A tyrosine on one of the target's helices is the landmark of this site: aromatic and aliphatic side chains of the starting nanobody gather around its ring. The target is a bacterial UspA domain-containing protein.

Target sequence: MIKIKKILVPTDLREQSLAGIKYAISLAREHGAEVLVLHVVDEAATTKAGMVPPEEEMLFPREWAPIGEVSRRFIDIELKERRLDLYGLIYGHFEAQEIRSVKVTLLVELGDVAEEIVSAATEQRCDLIVMASQGKGWLARMISGSMSEEVARKAPCPVLTIQPSAVVQDNGRWIQARSLVERGAVSHA

Starting nanobody: QVQLVESGGGSVQPGGSLRLSCVVSGYTSSIKDFGWFRQVPGKGLEWVSGIIVSYGATYYADSVKGRFTISQDNAKNTVYLQMNSLKPEDTAMYYCAAFSERMTIGGDGEYWGKGTQVTVSS

Modelled complex:
């Protein structure tokens, strides 16, 4: 029997990824597990956003060291900003009773999205990865693209990809599904 | 135990200024950064500004850049948010927060004040 103690749920900070977080919290509550919410700052995207000097600036031969230090400072600030975004996402969309029903830890990492998901699951000894999103964010593109196969192949644990429509958003947390337990008993082992 | 108490909120006209204060008690070296957040009733919580304790780097949301300044005074254990050129859309409850390296919701590693109201209206 698979014992679920720690669930990793990636987010691209878009509201569409909230379905995965809601699902992970509900599942964690039922199993007495904890949840890790992970945001990955995509290294390729940070190059396009100007966090790494453009090619023209890389041609500054003798003063490059000052530019490199500025780039590291900008990356550090970017990660801090994404941490604040993650706090805003969680505290802005979850009731205190809901989010405090399980242990929730927030992580922000920089790197390749698929590699950082696998690495976090390995280092944090996660038992399950839950991914749910749709729309235009990188998480939705990863779920619908070849990256979901890469994560599933390399992950140290099962990967659950769910459609956001399978999660009841306004009134249908796992509590509602559990309240429909057959034979009229609601109990916890 | 770390406690944060905000003050300095109030009502001002558009274009006015306010300075928010966040007095920190029970400070520990585990705190790595401070931030200001705001929330408009019925809307999400958004960050406004942050400061990294170790080297004093500051950062701002695009909506407040050039108008707001975060700073800290270690002698007074106080974090400030100077708000200039205030606009009606800046109307919100403002919260001071402190964060350690670990980011466990509701656990040791995040600390929040109770907020101070800022109202910008003519």

Every structure here is a prediction, and every statement about binding is inferred from those structures, not measured. Numbering runs sequentially along each chain and follows no antibody scheme.

The landmark is target Tyr87. With Leu84 and Tyr91 it forms a hydrophobic surface, flanked by a charged stretch of helix carrying Lys80 and Arg83 and by a strand spanning Val104 to Leu106. Each design is compared with the reference, the best binder so far. Substituted residues always belong to the binder, and the residues they contact to the target.

## Design 1: positions 103 and 104

We put glycine in place of Met103 and valine in place of Thr104, both in CDR3. The methionine packs against target Arg83, Tyr87 and Leu106, and the threonine hydrogen-bonds to target Thr105. If these substitutions are introduced, the predicted verdict is improved binding, and this design becomes the reference.

The pose shifts. Gly103 keeps only a backbone hydrogen bond with target Leu106, while the valine, like the threonine, rests on target Lys103. Lost contacts hardly explain a gain, but glycine's flexibility and valine's preference for strands may help the loop lie along the target.

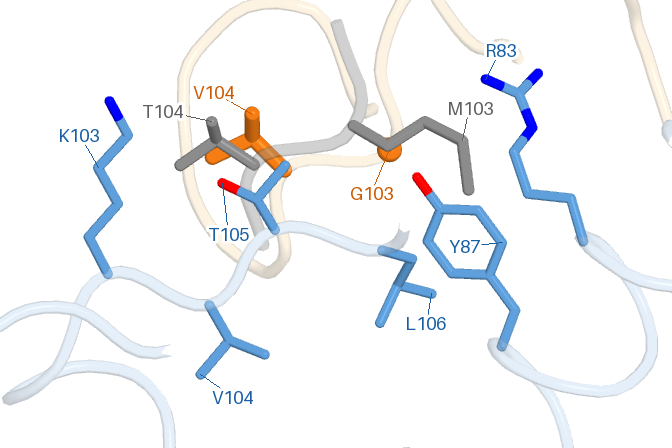
Glycine in place of Met103 and valine in place of Thr104 near target Arg83, Tyr87 and Lys103 to Leu106, with old side chains gray, new ones orange and target residues blue. These views use one predicted model apiece and draw its polar contacts as dashes; only those that persist from model to model count as bonds in the text.

## Design 2: positions 102 and 110

In CDR3, we try alanine in place of Arg102, which only grazes the target, and methionine in place of Glu110, which hydrogen-bonds to target Tyr91. Were the binder to take on both, the expected result would be a large loss of binding.

Methionine still packs on Tyr91, but the hydrogen bond goes, as does one between binder Ser100 and target Arg83. The tyrosine's hydroxyl probably favors a polar partner.

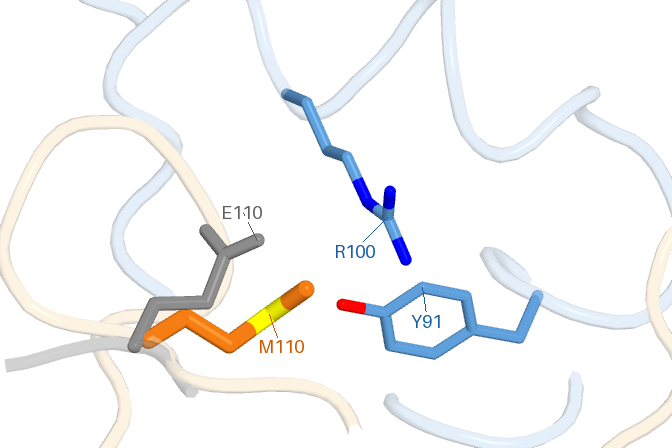
Methionine in place of Glu110, with target Tyr91 and Arg100.

## Design 3: positions 99 and 105

This design has proline in place of Phe99 and leucine in place of Ile105, both in CDR3. The phenylalanine covers target Leu84 and Tyr87, and the isoleucine fills a pocket lined by target Tyr87, Ile90, Tyr91, Ile99, Val104 and Leu106. With these installed, the binder is predicted to prove far inferior.

No reliable complex emerges. Proline may distort the base of the loop, or leucine's different branching may fit the pocket poorly.

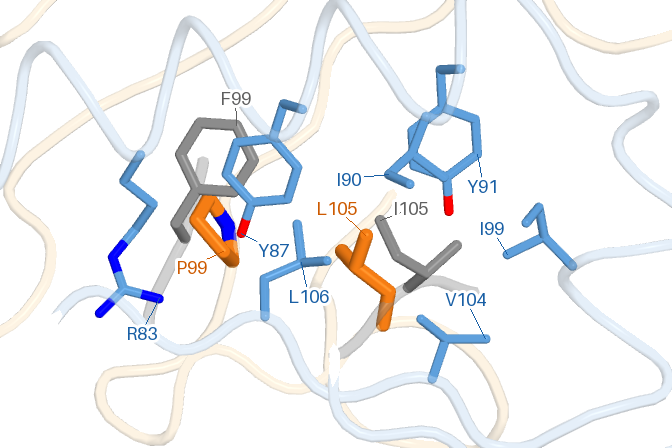
Proline in place of Phe99 and leucine in place of Ile105, with target Tyr87, Tyr91 and neighbors.

## Design 4: positions 52 and 59

In CDR2, we put phenylalanine in place of Ile52, which touches target Lys80, and leucine in place of Tyr59, which spans target Ile77, Lys80, Glu81 and Leu84. Once these are introduced, the modelled binder becomes much weaker.

Phenylalanine still meets Lys80, but leucine reaches only Ile77 and Glu81, and CDR3 loses backbone hydrogen bonds to target Arg83. The reshaped CDR2 may nudge CDR3 out of position.

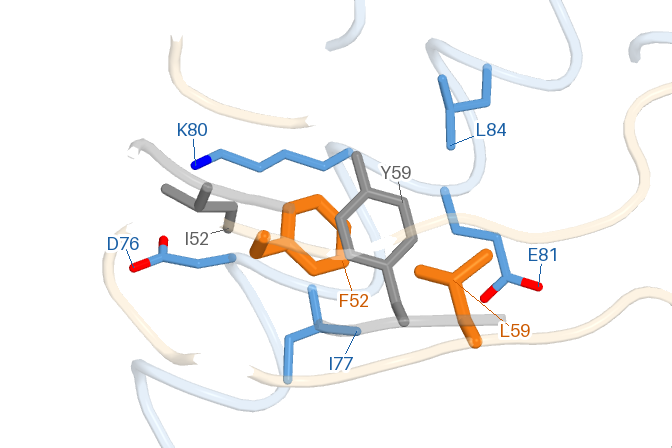
Phenylalanine in place of Ile52 and leucine in place of Tyr59, with target Ile77, Lys80, Glu81 and Leu84.

## Design 5: positions 99 and 100

Next come tyrosine in place of Phe99, over target Leu84 and Tyr87, and alanine in place of Ser100, which makes a backbone hydrogen bond with target Arg83. The likely effect, as computed, is that binding gets much weaker.

Tyrosine keeps both packing partners, but the pose moves and the Arg83 bond disappears. Either an added hydroxyl on a hydrophobic patch or a missing one at position 100 could be responsible.

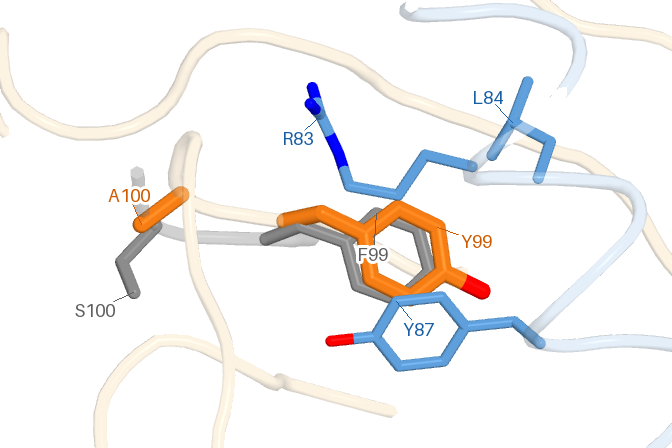
Tyrosine in place of Phe99 and alanine in place of Ser100, with target Arg83, Leu84 and Tyr87.

## Design 6: positions 55 and 105

We try threonine in place of Tyr55, a CDR2 residue hydrogen-bonded to target Asp76, and alanine in place of the pocket-filling Ile105. If both are introduced, the predicted verdict is severe impairment.

Threonine makes no lasting contact. Alanine keeps the backbone bond with target Val104 but loses target Tyr87, Ile90 and Ile99. Both side chains appear too short for their sites.

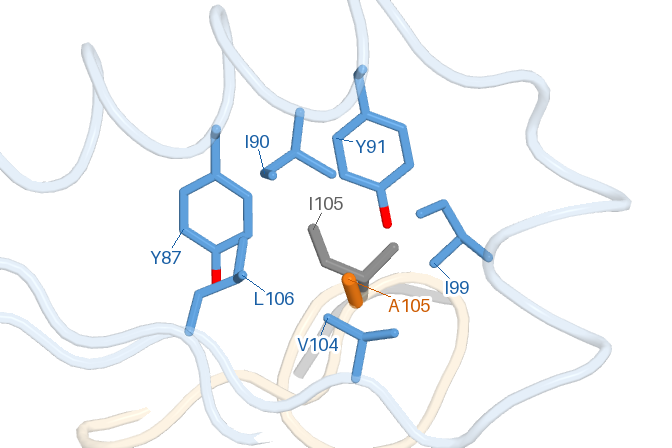
Alanine in place of Ile105, with target Tyr87, Ile90, Tyr91, Ile99, Val104 and Leu106.

## Design 7: positions 32 and 102

Here we put serine in place of Lys32, a CDR1 residue with no steady contact, and serine in place of Arg102, which brushes target Arg83 among others. Were the binder to take on both, the expected result would be improved binding, so both are carried forward.

Ser32 hydrogen-bonds to target Lys80, and binder Glu101 gains a salt bridge with that lysine. Ser102 remains peripheral. Removing positive charge plausibly eases the approach to Lys80 and Arg83.

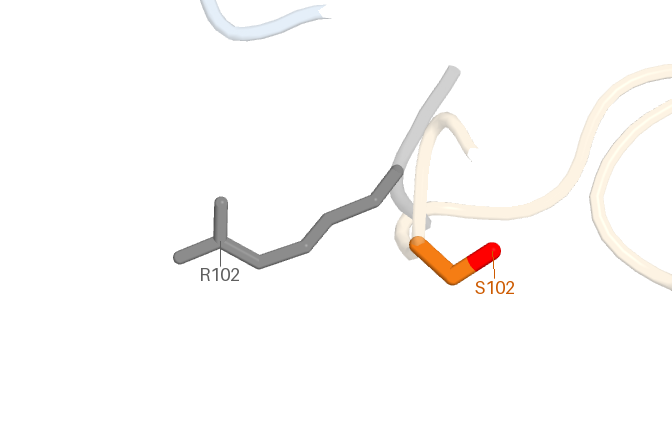
Serine in place of Arg102, with no target residue near enough to draw.

## Design 8: positions 103 and 110

This design carries phenylalanine in place of Gly103, whose backbone pairs with target Leu106, and methionine in place of Glu110, which touches target Tyr87 and Tyr91. With these installed, the binder is expected to prove far inferior.

Phenylalanine finds no stable partner and the backbone pairing is gone, while methionine loses the hydrogen bond to Tyr91. A bulky ring may pull the loop off the strand, although methionine at 110 also accompanied the loss in design 2.

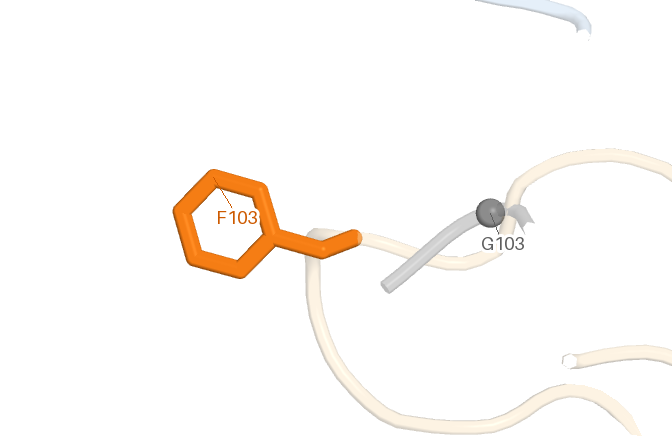
Phenylalanine in place of Gly103, with no target residue near enough to draw.

## Design 9: positions 33 and 105

We put asparagine in place of Asp33, a CDR1 residue salt-bridged to target Lys80, and threonine in place of Ile105 in the pocket. Once these are introduced, the predicted binding becomes far weaker.

The binder finds no convincing placement. Asparagine removes a complementary charge, and threonine brings a hydroxyl to a hydrophobic pocket, where shedding water is likely to be costly.

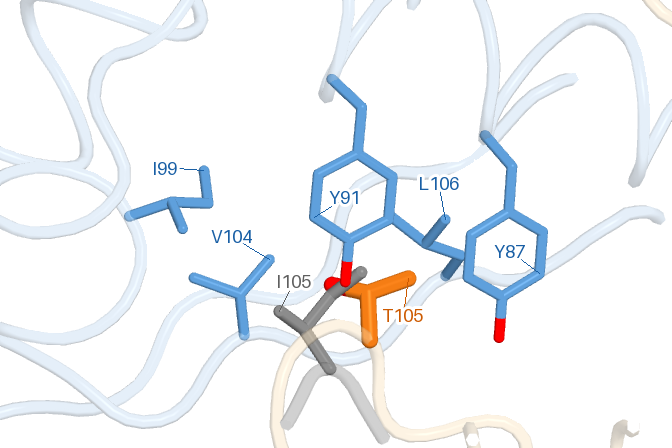
Threonine in place of Ile105, laid onto the reference pose, with target Tyr87, Tyr91, Ile99, Val104 and Leu106.

## Design 10: positions 99 and 102

Now we try leucine in place of Phe99, over target Leu84 and Tyr87, and isoleucine in place of the lightly engaged Ser102. The likely effect in the model is that binding gets weaker.

Leucine holds Tyr87 but loses Leu84, and isoleucine only skims the target's strand. The smaller side chain at 99 probably covers the helix less well.

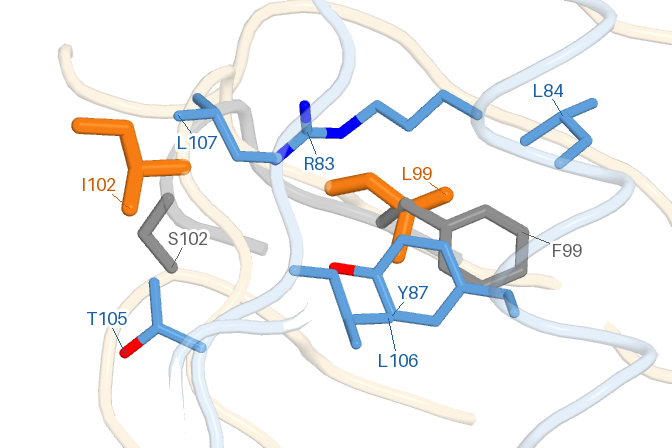
Leucine in place of Phe99 and isoleucine in place of Ser102, with target Leu84, Tyr87 and Thr105 to Leu107.

## Design 11: positions 52 and 99

We put threonine in place of Ile52, which rests on target Lys80, and valine in place of Phe99, which rests on target Leu84 and Tyr87. If both are introduced, the computed verdict for binding is major impairment.

The complex cannot be modelled with confidence. Both substitutions remove hydrophobic surface facing the helix, which may leave too little to seat the binder.

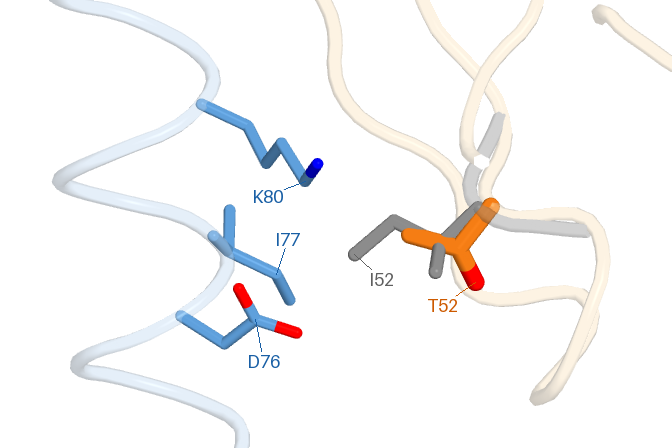
Threonine in place of Ile52, laid onto the reference pose, with target Asp76, Ile77 and Lys80.

## Design 12: positions 106 and 110

This CDR3 pair is arginine in place of Gly106, which lightly touches target Tyr91, and leucine in place of Glu110, which hydrogen-bonds to it. Were the binder to take on both, the predicted result would be a heavy loss of binding.

No dependable pose results. Leucine cannot accept the hydrogen bond, and arginine adds bulk and positive charge, perhaps unwelcome near target Arg100.

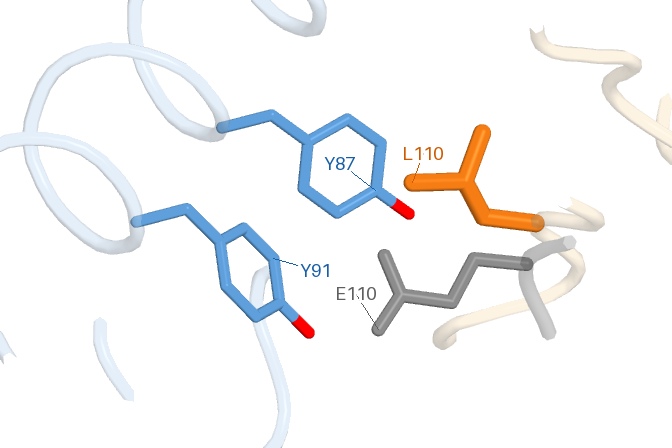
Leucine in place of Glu110, with target Tyr87 and Tyr91.

## Design 13: positions 33 and 101

We try serine in place of Asp33 and aspartate in place of Glu101. Both old residues form salt bridges with target Lys80. With these installed, the binder is predicted to prove roughly equivalent, and the reference stands.

Asp101 keeps its salt bridge and the backbone bond with target Arg83, while Ser33 touches target Leu84. As the pose shifts, binder Leu45 gains backbone bonds with target Tyr91 and Gly92. These may offset the lost charge, so an acid at 33 seems dispensable here.

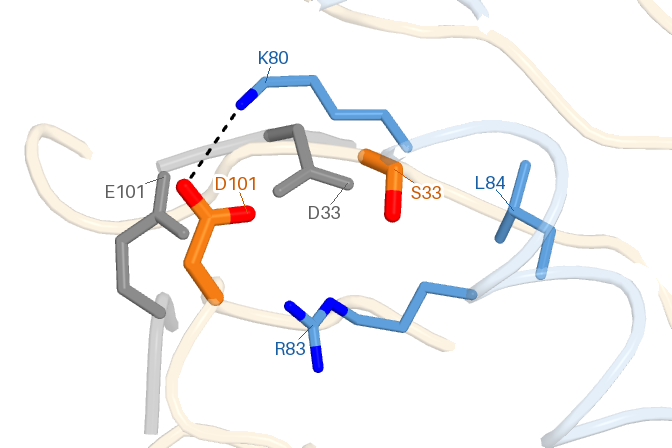
Serine in place of Asp33 and aspartate in place of Glu101, with target Lys80, Arg83 and Leu84.

## Design 14: positions 55 and 105

Here we have glutamine in place of Tyr55, which contacts target Arg73 and Asp76, and tryptophan in place of Ile105 in the pocket. Once these are introduced, the modelled binder becomes much weaker.

There is no trustworthy pose to inspect. Tryptophan is probably too large for the pocket, and glutamine gives up the ring that lay against Arg73.

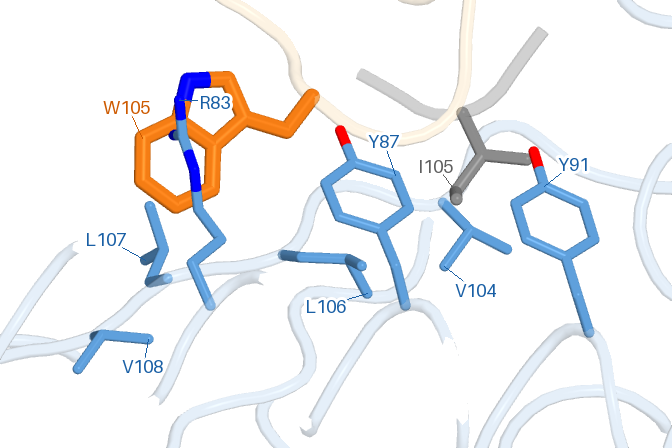
Tryptophan in place of Ile105, laid onto the reference pose, with target Tyr87, Tyr91, Val104 and Leu106.

## Design 15: positions 59 and 100

We put histidine in place of Tyr59, which packs along the target's helix from Ile77 to Leu84, and threonine in place of Ser100, which has a backbone bond with target Arg83. The likely effect is that predicted binding gets stronger, and this design becomes the reference.

His59 packs on target Glu81 and hydrogen-bonds to Asp85, while Thr100 keeps the Arg83 bond. In the shifted pose, binder Ser32 and Asp33 release target Lys80, and Asp33 pairs with Arg83 instead. A compact hydrogen-bond donor plausibly suits the acidic patch, though threonine may share the credit.

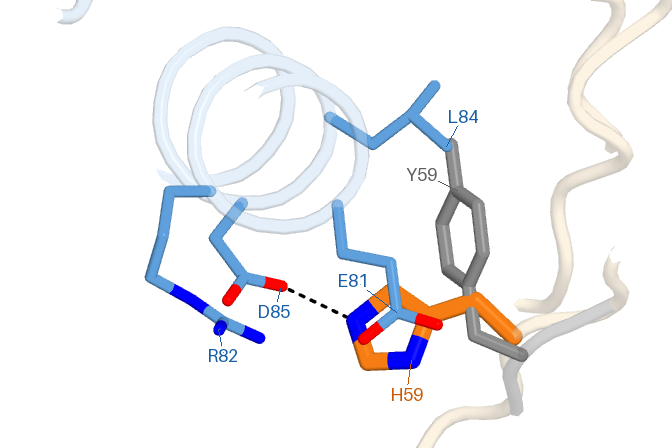
Histidine in place of Tyr59, with target Glu81, Arg82, Leu84 and Asp85.

## Design 16: positions 55 and 105

We try arginine in place of Tyr55, now against target Arg73, Asp76 and Ile77, and tyrosine in place of Ile105 in the pocket. If both are introduced, the expected verdict is severe impairment of binding.

The model settles on no clear arrangement. Arginine may be repelled by Arg73, and another aromatic ring probably overfills the pocket.

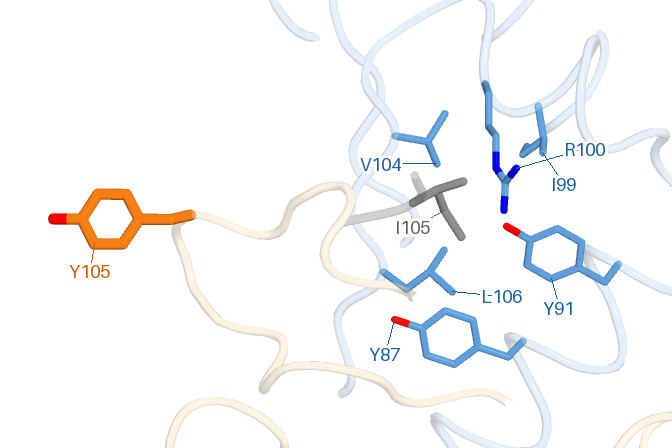
Tyrosine in place of Ile105, laid onto the reference pose, with target Tyr87, Tyr91, Ile99, Val104 and Leu106.

## Design 17: positions 103 and 104

Methionine in place of Gly103 and threonine in place of Val104 restore the starting residues. The glycine pairs with the backbone of target Leu106, and the valine touches target Lys103. Were the binder to take on both, the computed result would be a large loss of binding.

Methionine regains target Arg83, Tyr87 and Leu106, and threonine its hydrogen bond to target Thr105. These added contacts do not explain the loss, but the outcome agrees with design 1.

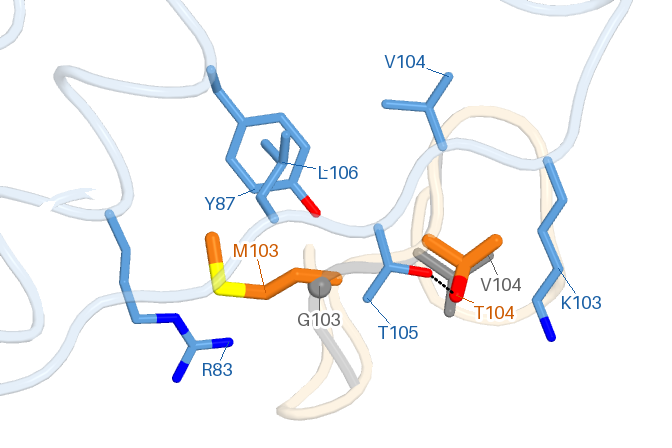
Methionine in place of Gly103 and threonine in place of Val104, with target Arg83, Tyr87 and Lys103 to Leu106.

## Design 18: positions 99 and 106

We put tyrosine in place of Phe99, over target Leu84 and Tyr87, and isoleucine in place of Gly106, which grazes target Tyr91 and Arg100. With these installed, the binder is predicted to prove far inferior.

Tyrosine keeps its partners. Ile106 enters the pocket and bonds with the backbone of target Val104, the role binder Ile105 plays in the reference. Hydrogen bonds to target Asp85 and Arg83 are lost, suggesting that the loop slips and displaces the binder.

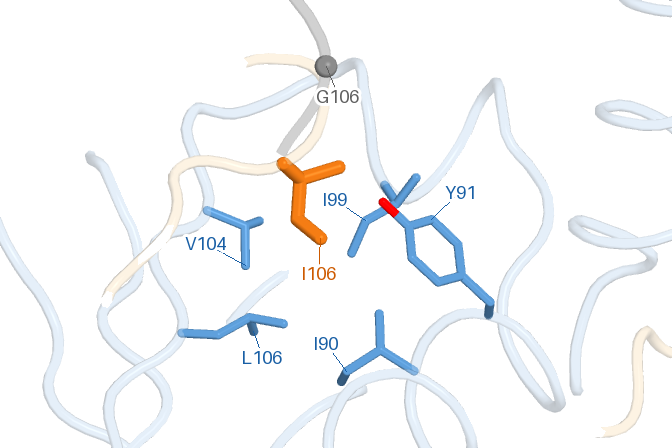
Isoleucine in place of Gly106, with target Ile90, Tyr91, Ile99, Val104 and Leu106.

## What the target wants

The best binder is design 15, which carries Ser32, His59, Thr100, Ser102, Gly103 and Val104. It has a confidently modelled interface and is predicted to bind far better than the start.

Final sequence: QVQLVESGGGSVQPGGSLRLSCVVSGYTSSISDFGWFRQVPGKGLEWVSGIIVSYGATHYADSVKGRFTISQDNAKNTVYLQMNSLKPEDTAMYYCAAFTESGVIGGDGEYWGKGTQVTVSS

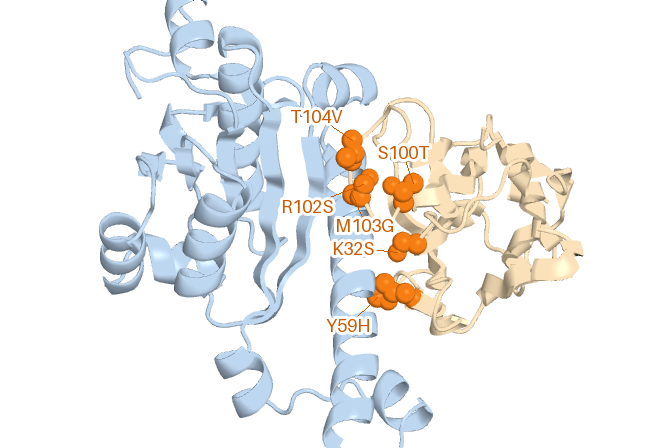
The final complex, with the target pale blue, the binder pale orange and side chains that differ from the start as orange spheres.

Since substitutions came in pairs, preferences at single positions are inferences. The predictions favor a hydrophobic center: binder Phe99 over target Leu84 and Tyr87, binder Ile105 in the pocket between helix and strand, and framework Phe37, Leu45 and Trp112 against the two target tyrosines. They also favor a CDR3 backbone paired with the target's strand, with glycine and valine at binder positions 103 and 104.

Around this center, they favor polar partners. Binder Glu110 meets target Tyr91 and Arg100, an acid at 101 meets target Lys80, and Asp33, though replaceable in one design, meets target Arg83. In CDR2, Tyr55 and His59 hydrogen-bond to target Asp76 and Asp85, with Ile52 packing on the helix.

The predictions argue against positive charge at binder positions 32 and 102, bulk at 103 and 106, and hydrophobic replacements for Glu110. Every design that replaces Phe99, Ile105, Ile52 or Tyr55 is predicted to bind less well, even when the substitution looks conservative.